# Shaping a minibinder against a nitrite reductase subunit

The target was a subunit of an assimilatory nitrite reductase from Haladaptataceae, or possibly one domain of that subunit.

Target sequence: MGGRAEFPEGEGTMVEFDGREIAVFRSGDEFYAVENKCPHQGGPLSDGKVEETSVFCPWHGFEFDLTTGEHSHLGDLCVETYAAFVEDGTVYLSKE

The starting design was a 64-residue minibinder: PPSLKDFKNPRMRKSFEYFMENLRSGLSRGEKERRISENLETLRGRIEDYPVYEDMALRFLAQQ

Computed backbone of the complex, before any changes:
């Protein structure tokens, strides 16, 4: 992964991990990672608006919790989450 | 006519506001109509604020 400075506060960054597109989000010293494709129609969550620990899909405005991957209202929509953490100034991803 | 203040769920209001903002970002009228139709189909019968959501979205489309 890149250095922590490459991940702007409040914005998503799309990266490739294990052959998949992953959206990485920074909020203060915390990093969150979810599958990039919105489960509704495939909108790129890395382009979505971030508020606290939520991201809103840029196509339809659907809100997902970055810590759980769950949609705020529709229980059958969710995205896969990944662990994201910083070690020696570098951001790493792993499956949980 | 219904407005943002008529949403009972503030998280749904925020979702709607962002959706409208994205629709204004250079999409053709046909694309706006398709996105609105997809949202309404998905949300119908599943959210408390659907009547407000539907009325406001269709009014937006009518102005395009």
């Amino acid at each position: 992964m890149g250095g922590r400075a490459e991940f702007p506060e409040g914005e998503g960054t799309m990266v490739e991990f294990d052959g998949r597109e992953i959206a990485v989000f920074r909020s203060g010293d915390e990093f969150y990672a979810v599958e990039n494709k919105c489960p509704h129609q495939g909108g790129p969550l890395s382009d979505g608006k971030v508020e606290e620990t939520s991201v809103f899909c840029p196509w339809h405005g659907f809100e997902f919790d970055l810590t759980t991957g769950e949609h705020s209202h529709l229980g059958d929509l969710c995205v896969e989450t990944y662990a994201a953490f910083v070690e020696d100034g570098t951001v790493y991803l792993s499956k949980e | 006519p219904p407005s943002l203040k008529d949403f009972k769920n503030p998280r749904m209001r925020k979702s709607f506001e962002y959706f409208m903002e994205n629709l204004r970002s250079g999409l053709s009228r046909g694309e706006k109509e398709r996105r609105i139709s997809e949202n309404l189909e998905t949300l119908r019968g599943r959210i408390e604020d659907y009547p407000v959501y539907e009325d406001m979205a269709l009014r937006f489309l009518a102005q395009q």

The site combined strands of the target, carrying Lys49, Glu51, Phe56, Phe62 and Glu63, with loops carrying His40, Pro58, Trp59, His60, His73, Leu74 and Asp76. The binder's first helix ran from the target's Glu63 and His73, across Phe56, to Pro58 and Trp59. Its second helix lay against Trp59, His60, His40 and Phe62, and the following loop reached Leu74 and Asp76.

All structures here were modelled, and every effect on binding is a prediction drawn from them, not a measurement. Each variant was made from the best design up to that point, the current lead, and compared with it.

## Charged and polar positions on the first helix

With lysine 14 mutated to leucine, the complex was predicted to be about as strong as before. The binder's Lys14 had formed a salt bridge with the target's Glu51 and lain against both Glu51 and Phe56. Leucine kept only the Phe56 contact, while the binder's Leu43 picked up the target's Leu74. The salt bridge therefore seemed dispensable, as exposed ion pairs often are because water competes for both partners. The lead kept its lysine.

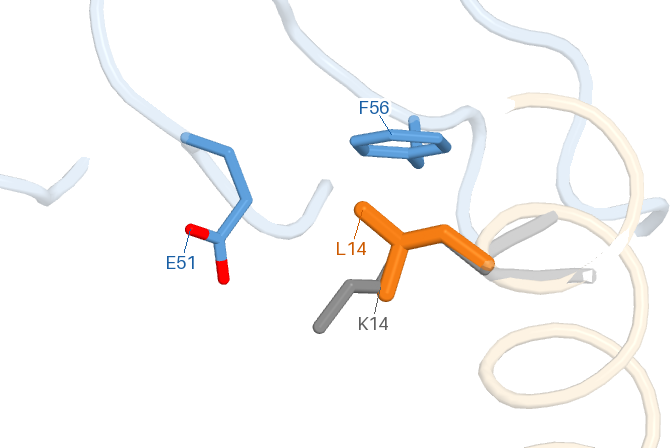
Lysine 14 to leucine beside Glu51 and Phe56, with the old side chain in gray, the new one in orange and target residues in blue. The close-ups each come from a single predicted structure, whose polar contacts are dashed; the text follows the consensus of the predictions, so the two can differ.

Introducing glutamate in place of arginine 11 left the predicted affinity about the same. The charge reversal removed a salt bridge to the target's Glu63, but the new glutamate rested against the target's His73, which also gained a hydrogen bond and packing from the binder's Asn9. Either these made up the loss or the salt bridge had been worth little. The mutation was not kept.

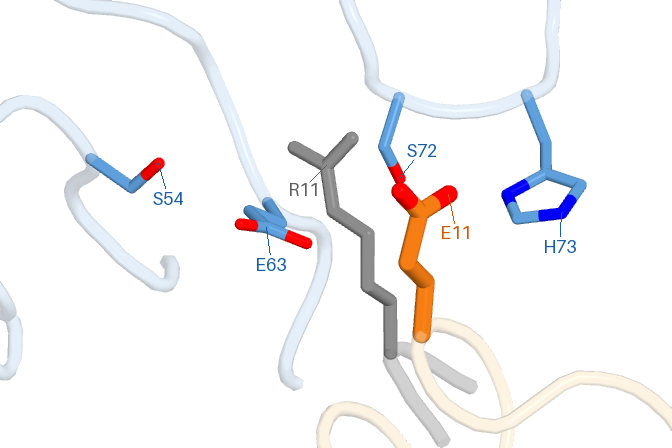
Arginine 11 to glutamate, with the target's Glu63, Ser72 and His73.

Changing asparagine 22 to arginine gave an improvement in modelled binding. Both side chains lay against the target's Pro58 and hydrogen-bonded to its backbone, so the contacts at this position did not explain the gain by themselves. The binder's Tyr18, however, now also touched Pro58. The longer arginine may have reached the proline carbonyl more comfortably and let the helix settle against the loop. This variant became the current lead.

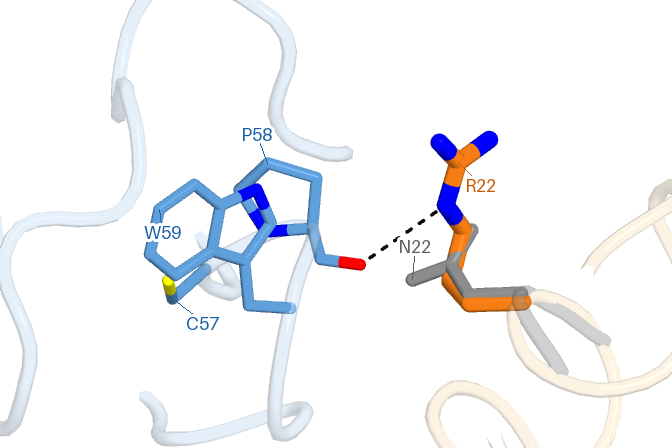
Asparagine 22 to arginine, with the target's Cys57, Pro58 and Trp59.

## Around the target's Pro58 and Trp59

The model suggested that tyrosine 18 to phenylalanine left affinity lower than before. In the lead, the binder's Tyr18 sat against the target's Lys49, Phe56 and Pro58 and made a hydrogen bond to the Lys49 backbone. Phenylalanine preserved all of the packing and lost the bond. Since the two residues differ only by a hydroxyl, this was fairly direct evidence that the bond mattered, and the tyrosine stayed.

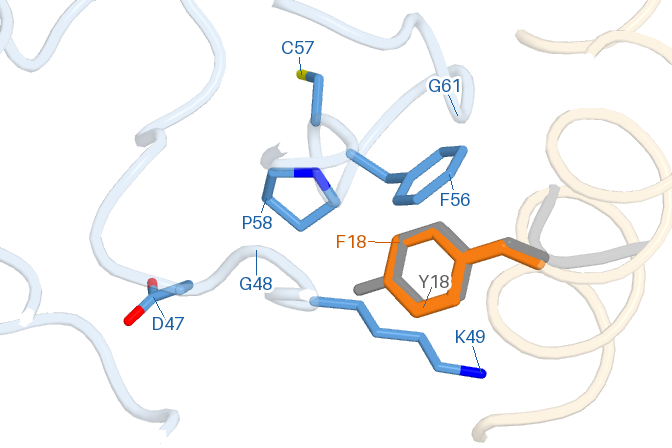
Tyrosine 18 to phenylalanine, with the target's Lys49, Phe56 and Pro58.

Phenylalanine 19 to tyrosine was a probable impairment, and a large one. Either ring on the binder lay against the target's Trp59 and His60, so the contacts offered no explanation. One possibility was that the tip of the ring occupied a snug spot where a hydroxyl would be crowded, or stripped of water without finding a partner. Phe19 was retained.

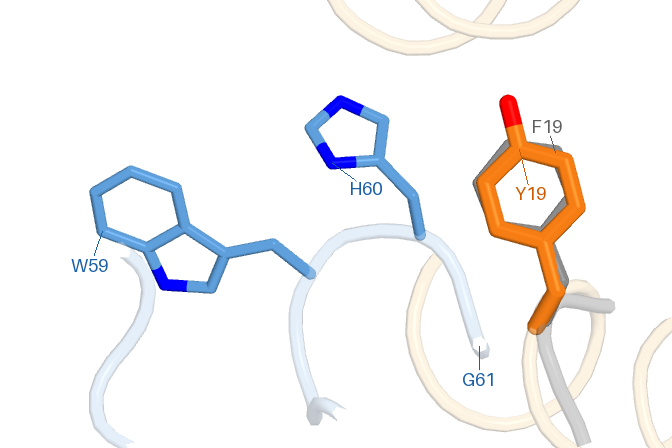
Phenylalanine 19 to tyrosine, with the target's Trp59, His60 and Gly61.

On mutation of arginine 22 to glutamate, the modelled complex weakened. Glutamate still touched the target's Pro58 but lost the bond to its backbone, as expected of a carboxylate, which cannot donate a hydrogen to a carbonyl as asparagine and arginine can. The binder's Tyr18 also left Pro58 and the Lys49 backbone to bond with the target's Glu51. A new hydrogen bond from the binder's Arg35 to the target's Trp59 backbone evidently did not compensate, and Arg22 remained.

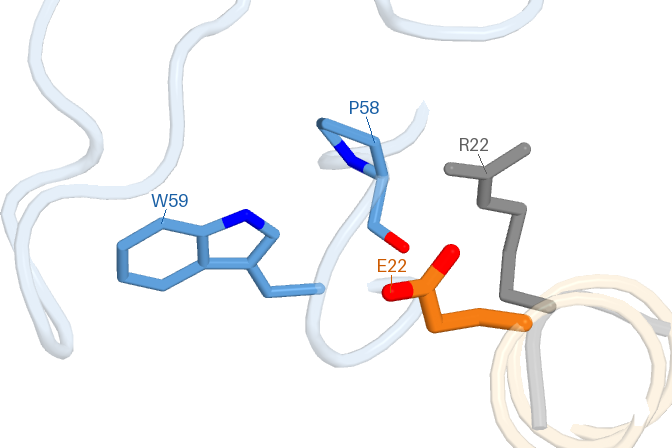
Arginine 22 to glutamate, with the target's Pro58 and Trp59.

## The edge from Glu63 to Asp76

Introducing histidine in place of arginine 11 raised the binder's predicted affinity. The salt bridge with the target's Glu63 became a hydrogen bond, and the imidazole ring nestled against Ser72. The target's His73 gained a hydrogen bond from the backbone of the binder's Arg46 and a contact with Ile47, while losing Met12; the binder's Lys14 also stopped packing against Glu51. Together with the neutral glutamate result, this suggested that fit counted for more than charge at position 11. The histidine variant took over as the current lead.

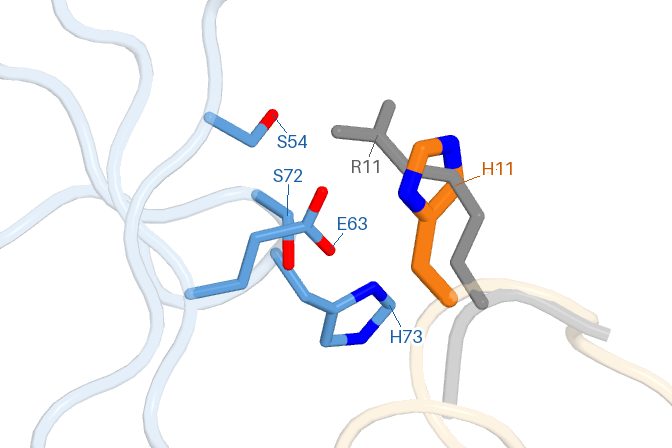
Arginine 11 to histidine, with the target's Glu63, Ser72 and His73.

Changing arginine 46 to histidine brought a decline in predicted binding. From the binder's loop, Arg46 had lain along the target's Leu74, paired with Asp76 and bonded through its own backbone to His73. Histidine held on to Leu74 alone, although the binder's Met12 returned to His73. Being shorter and mostly uncharged, it was probably a poor partner for the aspartate, but the backbone bond went too, so the loss could not be assigned to charge alone. The lead kept Arg46.

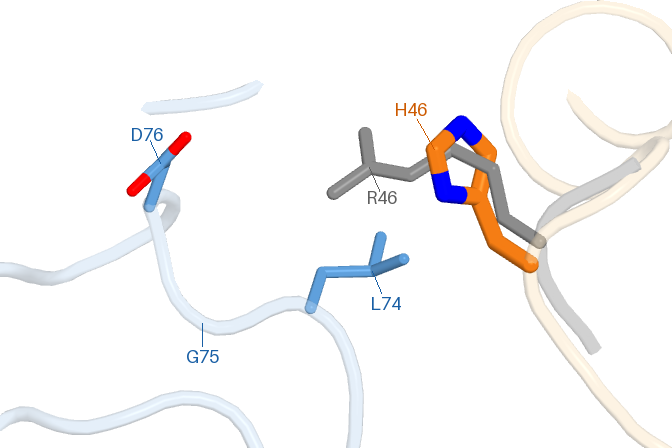
Arginine 46 to histidine, with the target's Leu74, Gly75 and Asp76.

## The first helix against Phe56, His60 and His73

According to the model, phenylalanine 19 to glutamine lowered affinity. In this lead the binder's Phe19 packed against the target's His60. Glutamine kept that contact and added a hydrogen bond to the Trp59 backbone, and the binder's Arg35 and Glu38 closed in on His60, though Arg46 lost its backbone bond to His73. A flexible amide was apparently no substitute for a rigid, nonpolar ring, even with the added bond. The variant was set aside.

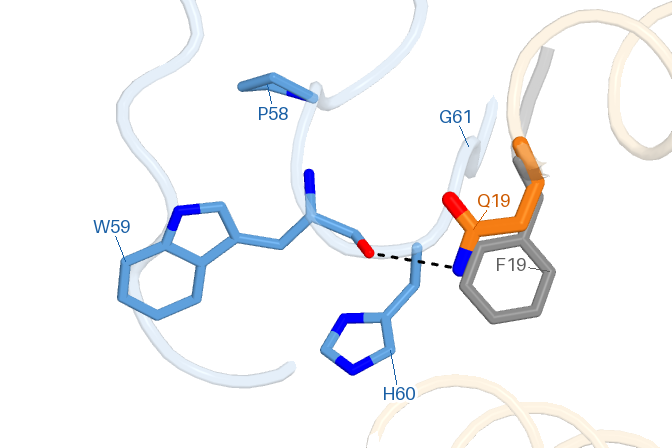
Phenylalanine 19 to glutamine, with the target's Pro58, Trp59 and His60.

Tyrosine 18 to leucine came out as a probable severe impairment. Leucine still touched the target's Lys49 and Phe56 but lost both Pro58 and the bond to the Lys49 backbone. The effects spread along the binder: His11 came away from the target's Ser72, and Arg46 and Ile47 from His73, while Met12, Lys14 and Ser15 made new contacts with His73, Glu51 and Phe56, respectively. Leucine cost more than phenylalanine had on an earlier lead, implying that the ring contributed as well as the hydroxyl. Tyr18 stayed.

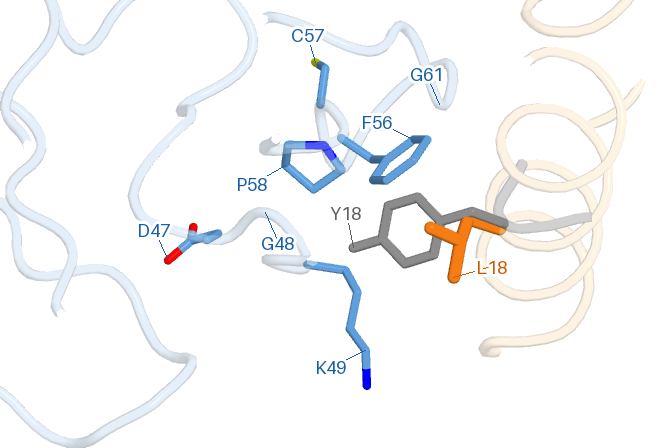
Tyrosine 18 to leucine, with the target's Lys49, Phe56 and Pro58.

After methionine 12 was mutated to glutamine, the computed complex held about as well as before. The binder's methionine only grazed the target's His73 in this lead, and glutamine did the same. With so little contact, exchanging one flexible side chain for a more polar one of similar size presumably had little to alter. The lead was unchanged.

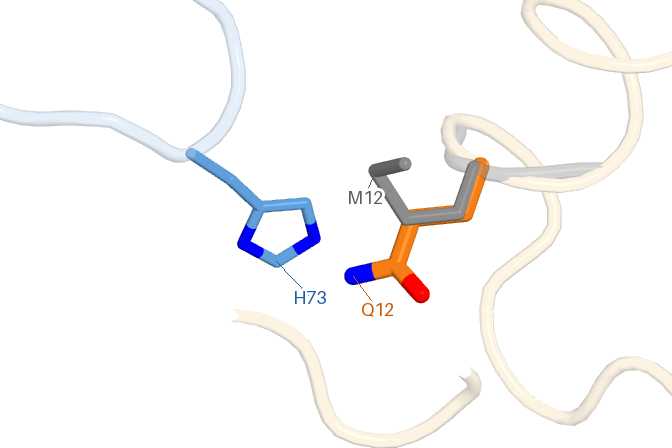
Methionine 12 to glutamine, with the target's His73.

## Both helices at the Trp59–His60 loop

Introducing phenylalanine 19 to tyrosine again, now in the lead carrying His11, lowered the predicted affinity sharply. Tyrosine lay against the target's His60 just as phenylalanine had, but the binder's Asn39 lost its hydrogen bond to the His60 backbone. That was consistent with the hydroxyl disturbing the spot where both helices met this loop, although the earlier tyrosine variant had suffered without losing that bond. The mutation was discarded.

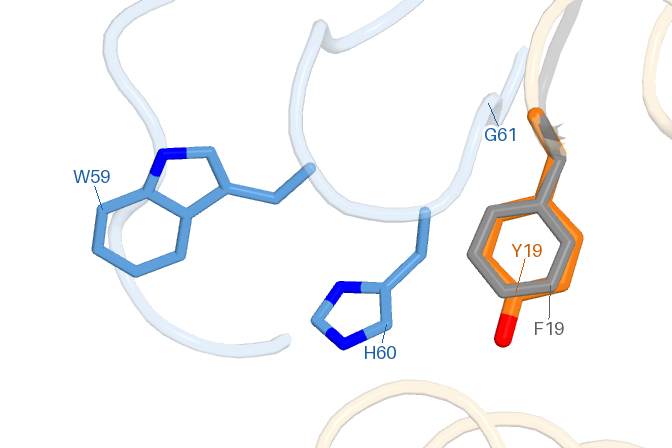
Phenylalanine 19 to tyrosine in the His11 background, with the target's Trp59, His60 and Gly61.

Changing phenylalanine 19 to serine produced a decline in modelled binding. The small side chain gave up the packing against the target's His60 and made a hydrogen bond to its backbone instead. As with glutamine, a polar bond did not appear to repay the loss of the ring. Both cost less than tyrosine, hinting that this space tolerated underfilling better than overfilling. Phe19 remained in the lead.

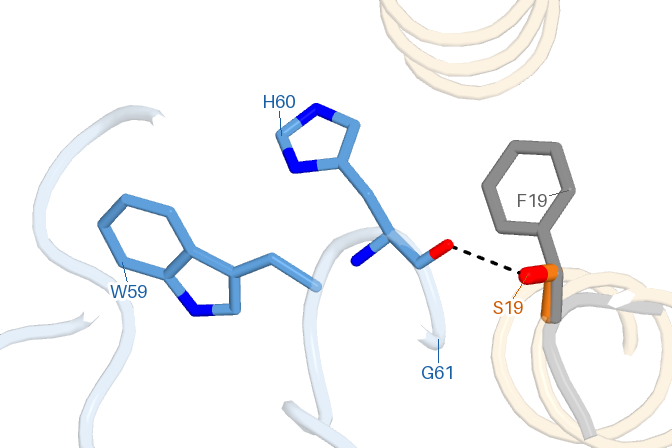
Phenylalanine 19 to serine, with the target's Trp59, His60 and Gly61.

The model indicated that arginine 35 to phenylalanine left affinity far lower than before. From the binder's second helix, Arg35 had lain against the target's Trp59, whereas phenylalanine contacted His60. The first helix was affected as well: Tyr18 abandoned Pro58 and the Lys49 backbone for the target's Glu51, Lys14 packed onto Glu51, and His11 lost Ser72. Arginine's long chain and flat guanidinium suit a tryptophan face, and the stiff phenyl ring may have nudged the whole binder out of position. The arginine was kept.

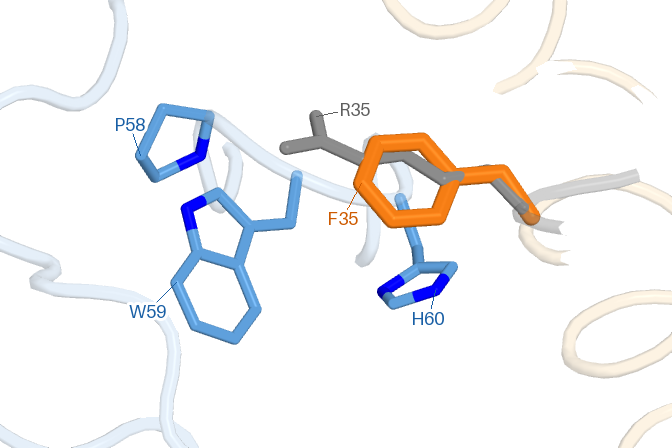
Arginine 35 to phenylalanine, with the target's Pro58, Trp59 and His60.

## Along the first helix, from His71 to Glu51

Methionine 12 to phenylalanine was a probable improvement. Where the binder's methionine had only skimmed the target's His73, the ring packed against both His71 and His73. The binder's Ile47 lost its contact with His73, while Arg35 and Glu38 gained packing against the target's His60. Given that glutamine had changed nothing, the likely advantage was a broad, flat surface able to meet both imidazoles. This variant became the current lead.

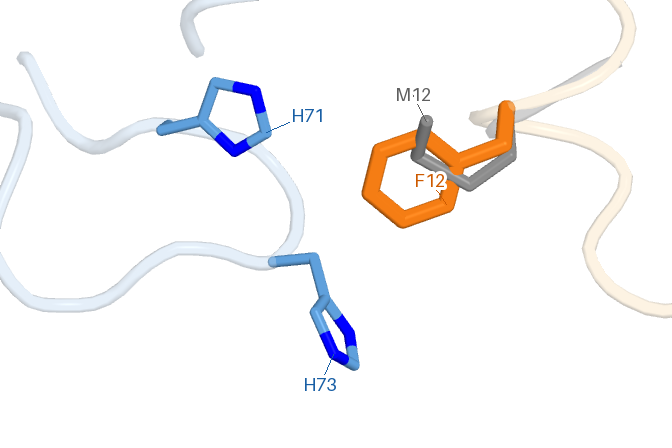
Methionine 12 to phenylalanine, with the target's His71 and His73.

With phenylalanine 19 mutated to tyrosine in this new lead, the predicted complex weakened greatly. Phe19 had touched the target's Trp59 and His60, and tyrosine kept only His60. The binder's Arg22 lost its bond to the Pro58 backbone, Arg35 its packing on His60, and Arg46 its backbone bond to His73. The disrupted contacts differed between backgrounds while the penalty persisted, which pointed to the hydroxyl itself as the problem. The lead kept Phe19.

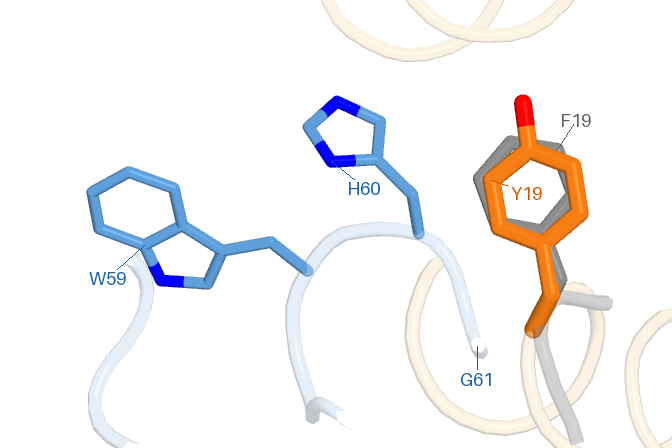
Phenylalanine 19 to tyrosine in the Phe12 background, with the target's Trp59, His60 and Gly61.

Introducing arginine in place of lysine 14 kept the predicted affinity about where it was. Arginine preserved the salt bridge to the target's Glu51 and the contact with Phe56. It added packing against Glu51, but also brought its positive charge close to the target's Lys49. These effects may have cancelled, or, as the leucine variant suggested, the position was simply permissive. Lys14 was retained.

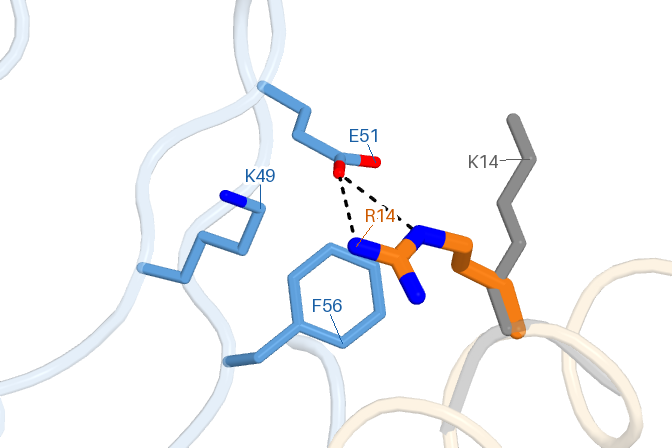
Lysine 14 to arginine, with the target's Lys49, Glu51 and Phe56.

## The assembled interface

The best design carried asparagine 22 to arginine, arginine 11 to histidine and methionine 12 to phenylalanine. It was predicted to bind far better than the starting design, and its interface was modelled with confidence.

Final sequence: PPSLKDFKNPHFRKSFEYFMERLRSGLSRGEKERRISENLETLRGRIEDYPVYEDMALRFLAQQ

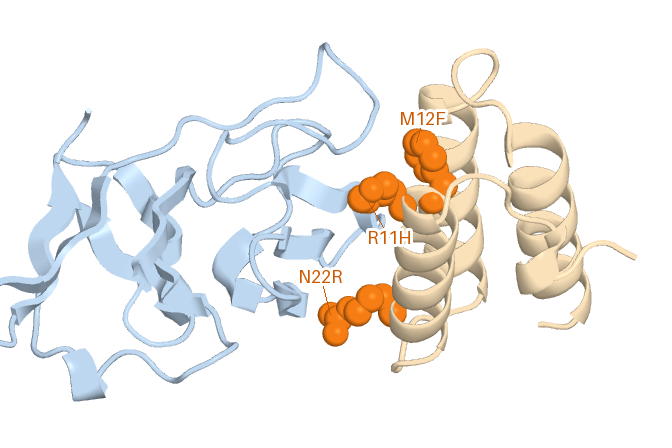
The whole final complex, with the target in pale blue, the binder in pale orange and the side chains that differ from the start as orange spheres.

## What the target wants from a binder

The predictions favored a core of aromatic residues on the binder's first helix. Position 18 needed tyrosine, with its ring against the target's Lys49, Phe56 and Pro58 and its hydroxyl bonded to the Lys49 backbone. Position 19 did best with phenylalanine against Trp59 and His60. At the edge, a phenylalanine at 12 met the target's His71 and His73, and a histidine at 11 fitted against Glu63 and Ser72.

Arginine was favored at binder position 22 as a donor to the target's Pro58 backbone, at 35 against Trp59, and at 46 along Leu74 to Asp76. Position 14 accepted lysine, leucine or arginine, each touching Phe56. The binder's Ser15, Glu38, Asn39, Thr42 and Leu43 completed the interface around the target's His40, His60, Gly61 and Phe62, but they were never mutated, so their preferences remained untested.

The predictions argued most strongly against tyrosine at 19, leucine at 18 and phenylalanine at 35. They also disfavored glutamine or serine at 19, loss of the hydroxyl at 18, glutamate at 22 and histidine at 46. Overall, they favored well-fitted rings and hydrogen bonds to the target's backbone, and placed little value on the salt bridges to Glu51 and Glu63.